Side-chain swaps in a minibinder against a SnoaL-like domain-containing protein

The target was a SnoaL-like domain-containing protein with the sequence: MPAVTAVERVDTYLTLCEQRRLDEAAAHLAPGARLVFPGGVVFTDLPSMVAAAKGRYLQVGKPERRYLAGSDGSGATTVTCLGTLSGRWLDGTSFSGIRFVDVFVFDGDRIAEQHVFNDLSIAATAAATPLHLESTS

The starting design was an 80-residue minibinder with the sequence: GAFAGLSPGEIKAQIAELRRDIRNANSYASLEAVLKKFAPFAGFSPEDADQILLQNDEEEDLRENLQRLADRLERRRRQQ

All structures and effects on binding were computed rather than measured, and are at best reasonable guesses.

The first variant, Q51R/R68L, altered the binder's third and fourth helices. The starting design had no reliable placement on the target, so Gln51 and Arg68 had no assignable partners. There was reason to expect that the pair weakened binding. The variant could not be placed either, leaving the loss unexplained, and the starting design remained the reference, the best design so far.

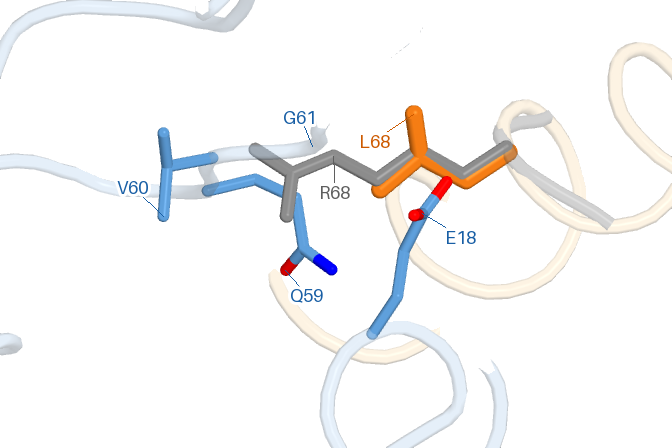
R68L near target Glu18, Gln59 and Val60, with the old binder laid onto the new pose (old side chain gray, new one orange, target residues blue). Each close-up shows one of several predicted models, with close polar atoms joined by dashes; the text goes by what most predictions agree on, which may be fewer bonds.

The swap L69I moved the branch point of a hydrophobic side chain in the fourth helix, where the contacts of Leu69 were unknown. Its predicted effect on this binder was to lower affinity. The binding geometry stayed uncertain and offered no explanation.

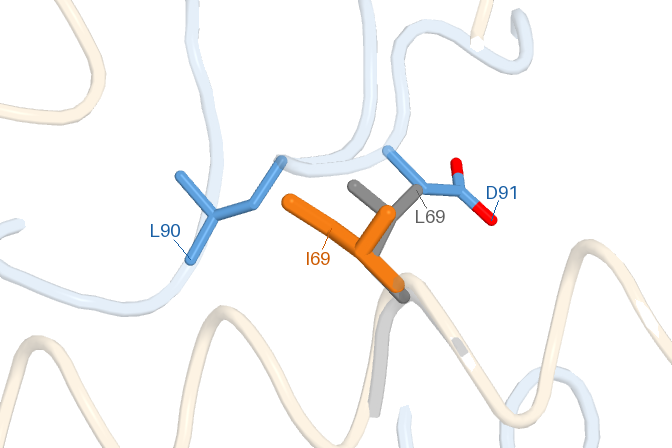
L69I near target Leu90 and Asp91, with the old binder laid onto the new pose.

In the third helix, Q55Y put an aromatic ring in place of Gln55, whose partners were also undefined. Taken on its own, the swap appeared to disfavor binding in the prediction. Tyr55 could not be located against the target with any confidence, and the reference was unchanged.

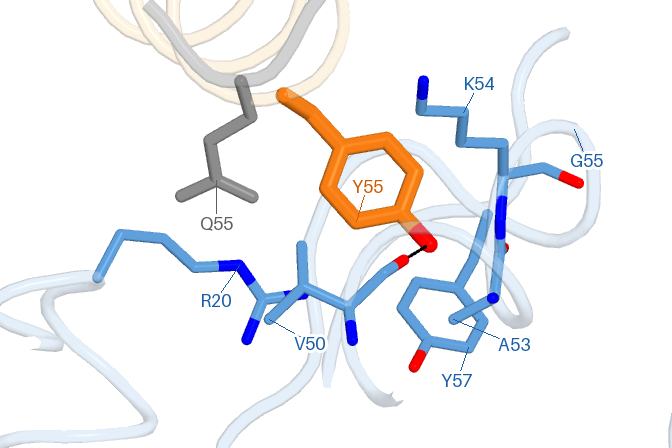
Q55Y near target Arg20, Lys54 and Tyr57, with the old binder laid onto the new pose.

D48E/Q51R lengthened an acidic side chain and added a basic one in the third helix, where neither Asp48 nor Gln51 had established contacts. Following these swaps, the target was predicted to be bound better, and the variant became the reference. A credible complex emerged, with binder Glu48 forming a salt bridge to target Arg88 and binder Arg51 resting against target Gln59. Longer reach may have helped, although neither swap could be credited alone.

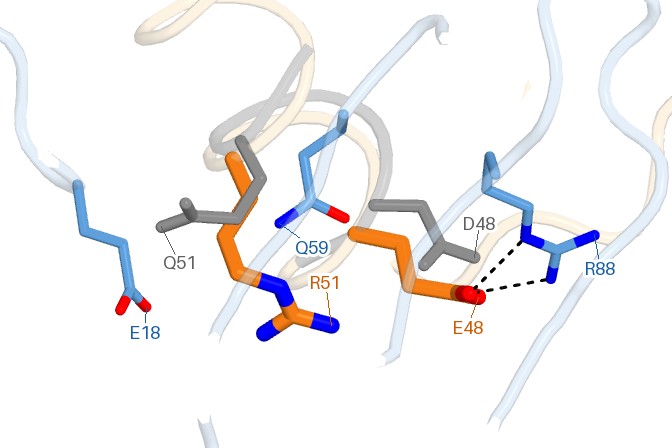
D48E/Q51R with target Glu18, Gln59 and Arg88.

Q55Y was then made in this background, where Gln55 hydrogen-bonded to the backbone of target Glu18 and Val60 and lay against target Arg20 and Gln59. There was reason to expect much stronger binding, and the swap was carried forward. Tyr55 preserved those contacts and added packing with target Glu18 and Tyr57. Nearby, binder Arg51 gained a salt bridge to target Glu18, while binder Glu48 gained a hydrogen bond to target Gln59 and packing with target Arg88. The ring probably filled the site more fully and settled the whole helix.

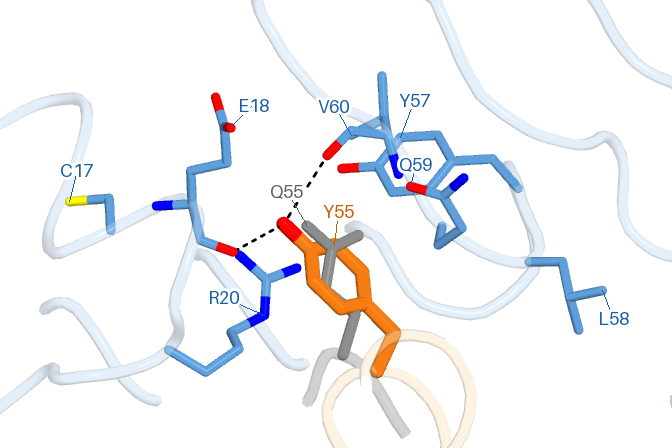
Q55Y among target Glu18, Arg20, Tyr57, Gln59 and Val60.

G43W/E48W introduced tryptophan in a binder loop and in the third helix. The backbone of Gly43 had hydrogen-bonded to target Arg88, and Glu48 had engaged target Arg88 and Gln59. What the pair did to this binder was to lower its predicted affinity sharply. No dependable complex remained, plausibly because the salt bridge was removed and bulky rings crowded the site, though the two effects could not be separated.

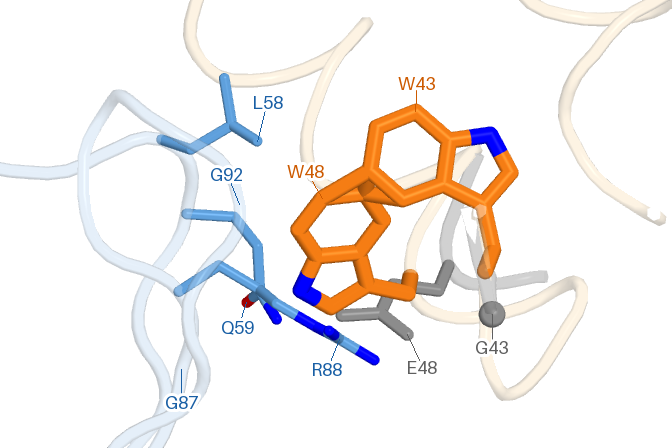
G43W/E48W near target Gln59, Arg88 and Gly92, with the variant laid onto the earlier design's pose.

L69Y/R72H changed the fourth helix. Leu69 had only grazed target Asp91 and Gly92. Binder Arg72 had hydrogen-bonded to the backbone of target Asp91 and lain along target Asp91, Gly92 and Thr93, close to the like charge of target Arg88. Taken together, the swaps appeared to disfavor modelled binding strongly. Binder Tyr69 met target Gly92, and binder His72 touched target Asp91 and Thr93 without the hydrogen bond. Among other shifts, binder Gly43 lost its bond to target Arg88 and binder Arg68 left target Asp91, suggesting a displacement that outweighed any relief of charge repulsion.

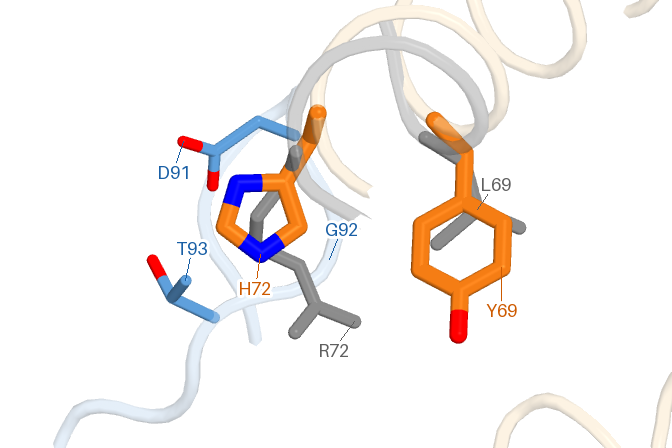
L69Y/R72H with target Asp91, Gly92 and Thr93.

The next variant revisited L69I, now with Leu69 at the fringe of target Asp91 and Gly92. Following this swap, the target was expected to be bound better than by the reference, and Ile69 was retained. It packed against target Asp91, perhaps because branching nearer the backbone brought its bulk closer to the target loop.

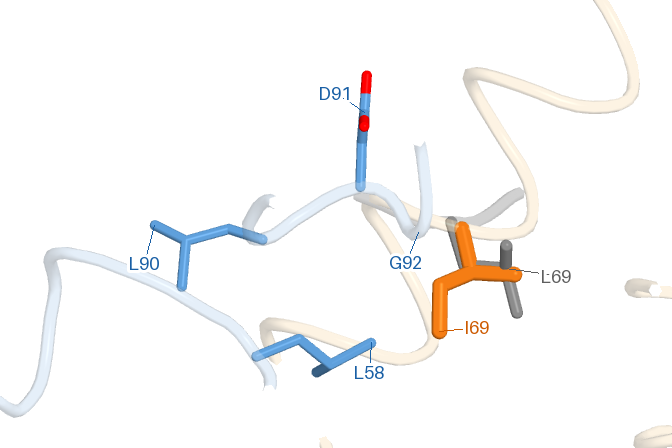
L69I with target Leu58, Leu90, Asp91 and Gly92.

F44N substituted a small amide for a binder loop phenylalanine that had leaned on target Arg88 and Gly92. There was reason to expect far weaker binding. The variant had no trustworthy position on the target. A phenyl ring offers a broad face to arginine and to the exposed backbone at glycine, which asparagine presumably could not supply.

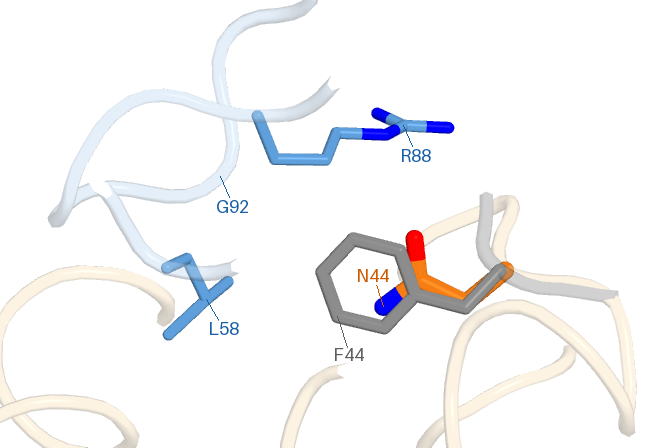
F44N near target Leu58, Arg88 and Gly92, with the variant laid onto the earlier design's pose.

R68Y replaced a fourth-helix arginine that lay against target Leu90 and Asp91. Its effect on this binder was a large fall in computed affinity. Tyr68 touched the same residues, so the contacts did not explain the result. The flexibility of arginine, or its positive charge near target Asp91, may have mattered.

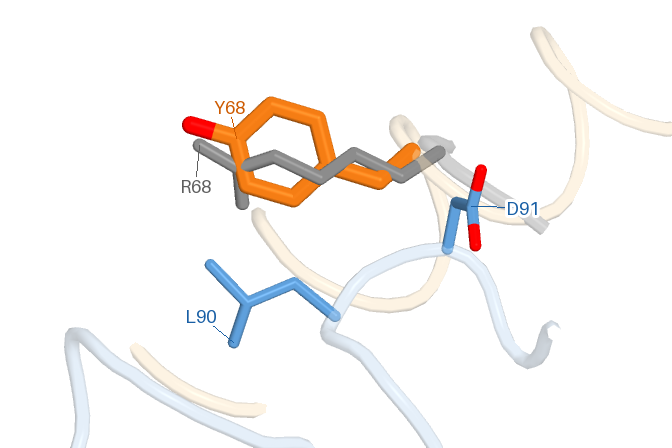
R68Y with target Leu90 and Asp91.

E48I placed a hydrophobic residue where Glu48 had formed a salt bridge with target Arg88 and a hydrogen bond with target Gln59. On its own, the swap appeared to disfavor predicted binding heavily. The binder could no longer be positioned reliably. Isoleucine can make neither polar interaction, which pointed to the carboxylate as a likely anchor.

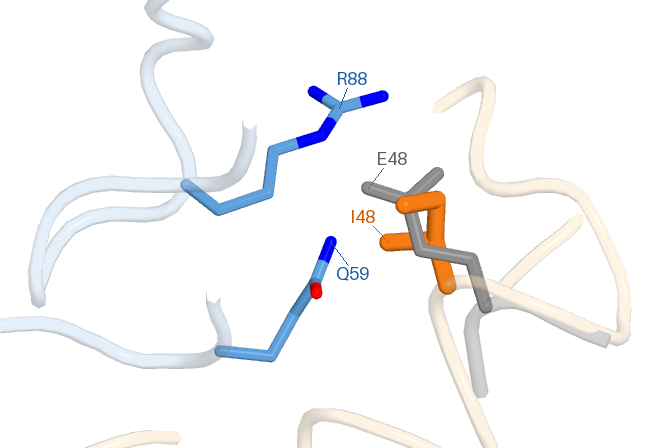
E48I near target Gln59 and Arg88, with the variant laid onto the earlier design's pose.

R68W brought an indole to the position from which Arg68 contacted target Leu90 and Asp91. Following the swap, the target was predicted to be bound far less well than by the reference. No convincing arrangement of the two proteins was found. Together with the tyrosine result, this suggested that the site suited a flexible cation better than a rigid, neutral ring.

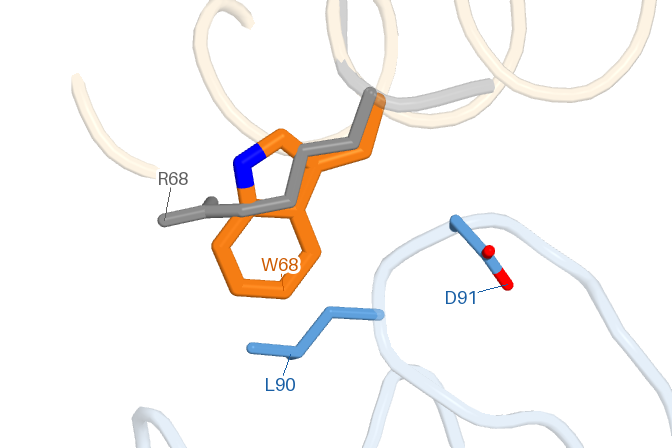
R68W near target Leu90 and Asp91, with the variant laid onto the earlier design's pose.

I69H exchanged the binder isoleucine resting on target Asp91 for an imidazole side chain. There was reason to expect that this made binding much weaker. The placement of the binder became uncertain, so no new contacts could be read. A polar ring may have fitted poorly in a space suited to a compact aliphatic group.

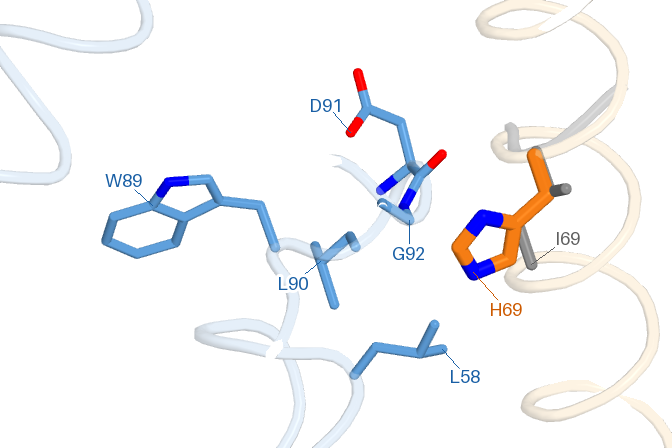
I69H near target Leu58, Leu90, Asp91 and Gly92, with the variant laid onto the earlier design's pose.

A42D/R51Q added an acid to the second helix and restored the original glutamine in the third. Ala42 had just brushed target Arg88. Binder Arg51 had formed a salt bridge with target Glu18 and hydrogen bonds to target Gln59 and the backbone of target Glu18 and Val60. The predicted effect of the pair was to lower affinity. Binder Asp42 only skimmed target Arg88 and Gly92, while binder Gln51 kept the backbone bond to target Glu18 and lay against target Gln59. Binder Arg72 also slipped off target Gly92. The lost salt bridge and hydrogen bonds were a plausible cause, although R51Q was not tested alone.

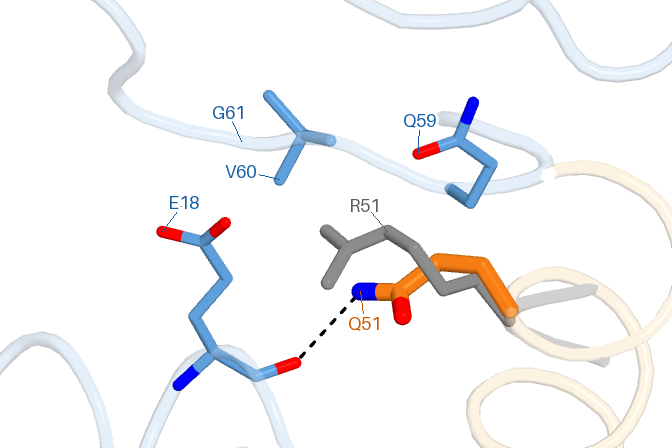
R51Q with target Glu18, Gln59, Val60 and Gly61.

N65V/I69N reversed the polarity of two fourth-helix positions, where Asn65 had touched target Leu58 and Leu90, and Ile69 had touched target Asp91. Taken as a pair, the swaps appeared to disfavor computed binding strongly. Binder Val65 reached only target Leu58, while binder Asn69 stayed on target Asp91 and hydrogen-bonded to the backbone of target Leu90. Binder Ile52 and Arg72 lost contact with target Gln59 and Thr93, respectively. The new bond apparently did not compensate for the lost packing.

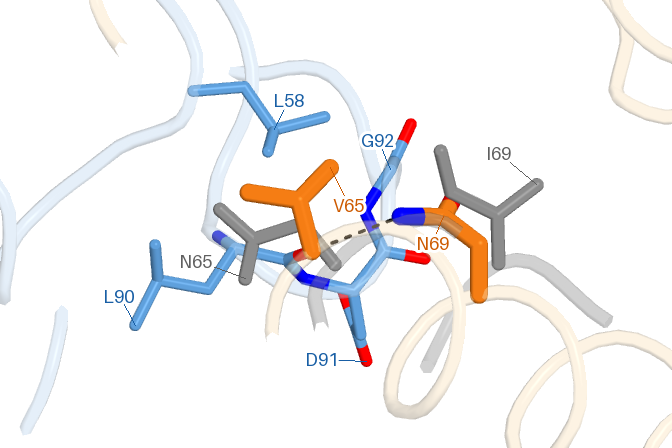
N65V/I69N with target Leu58, Leu90, Asp91 and Gly92.

Y55W enlarged the ring of Tyr55, which had bonded to the backbone of target Glu18 and Val60 and nestled among target Glu18, Arg20, Tyr57 and Gln59. Following the swap, the target was expected to be bound about as well as by the reference, which was kept. Trp55 retained the bond to target Glu18 and packed against target Arg20, Gln59 and Val60. Either aromatic hydrogen-bond donor seemed able to serve here.

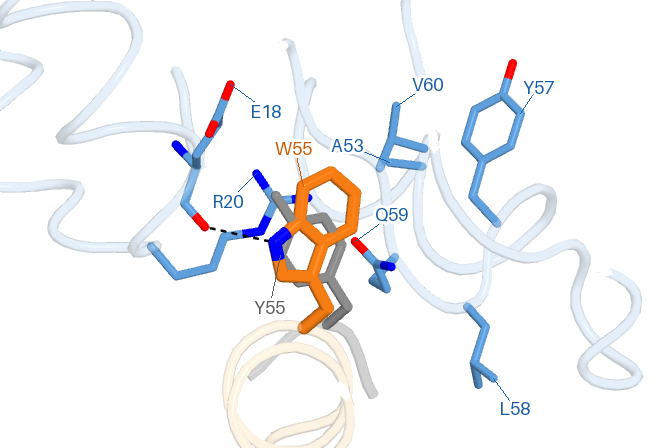
Y55W among target Glu18, Arg20, Tyr57, Gln59 and Val60.

Y55W/I69V combined that replacement of Tyr55, in its site by target Glu18 and Val60, with a shortening of binder Ile69, which lay on target Asp91. There was reason to expect binding neither appreciably stronger nor weaker, and the reference stood. Trp55 made the same contacts as in the single swap, and Val69 still reached target Asp91, suggesting that a smaller beta-branched residue sufficed.

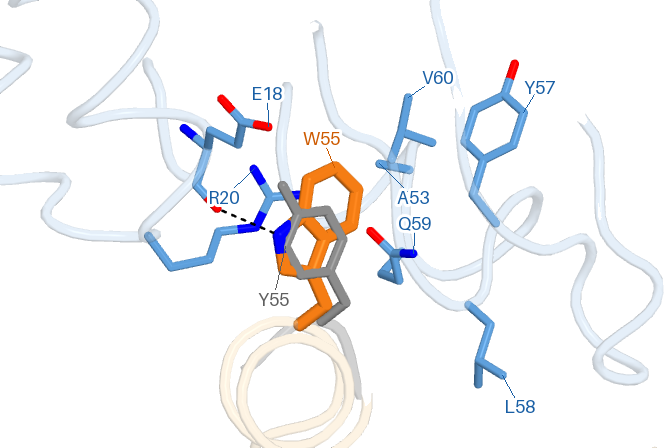
Y55W in the Y55W/I69V variant, with target Glu18, Arg20, Gln59 and Val60.

N56W enlarged a binder loop residue, Asn56, that had hydrogen-bonded to the backbone of target Leu58. What it did to this binder was to reduce predicted affinity greatly. Trp56 kept such a bond and added packing with target Lys54, Leu58 and Leu90, but binder Ile69 parted from target Asp91. The indole may have wedged the fourth helix away, although the contacts hardly accounted for so large a loss.

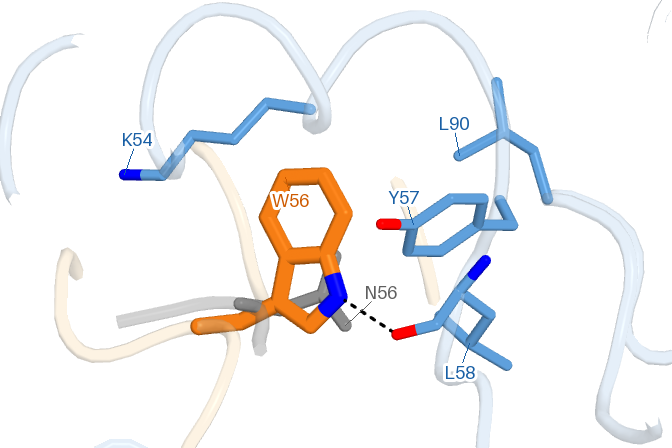
N56W with target Lys54, Tyr57, Leu58 and Leu90.

The best design overall carried D48E/Q51R/Q55Y/L69I, had a confidently modelled interface and was predicted to bind far better than the starting design. Its sequence was: GAFAGLSPGEIKAQIAELRRDIRNANSYASLEAVLKKFAPFAGFSPEEADRILLYNDEEEDLRENLQRIADRLERRRRQQ

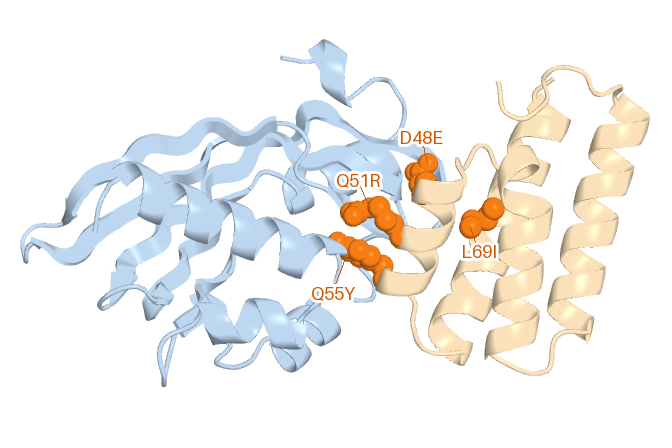
The whole final complex, with the target pale blue, the binder pale orange and the side chains that differ from the start as orange spheres.

Against this target, the predictions favored a binder whose third helix paired complementary charges with an aromatic anchor. That meant glutamate at position 48 for target Arg88 and Gln59, probably arginine at 51 for target Glu18, and tyrosine or tryptophan at 55 to pack by target Arg20 and Gln59 while bonding to the target backbone. In the fourth helix they favored arginine at 68 and a small beta-branched hydrophobe at 69, both facing target Asp91, and in the loop before the third helix they favored Phe44 against target Arg88. Q55Y and L69I were predicted to help only in backgrounds that already carried D48E/Q51R.

Binder Gly43, Asn65 and Arg72 also seemed worth keeping, though each was changed only alongside another residue. Salt bridges from binder Asp57 and Asp61 to target Lys54, and from binder Arg75 to target Asp91, were modelled but never varied, as was the packing of binder Ile52 and Leu54. The predictions argued against removing the acid at 48 or the ring at 44, against aromatic bulk at 56 or 68, and against polar or aromatic side chains at 69, even where these made additional local contacts.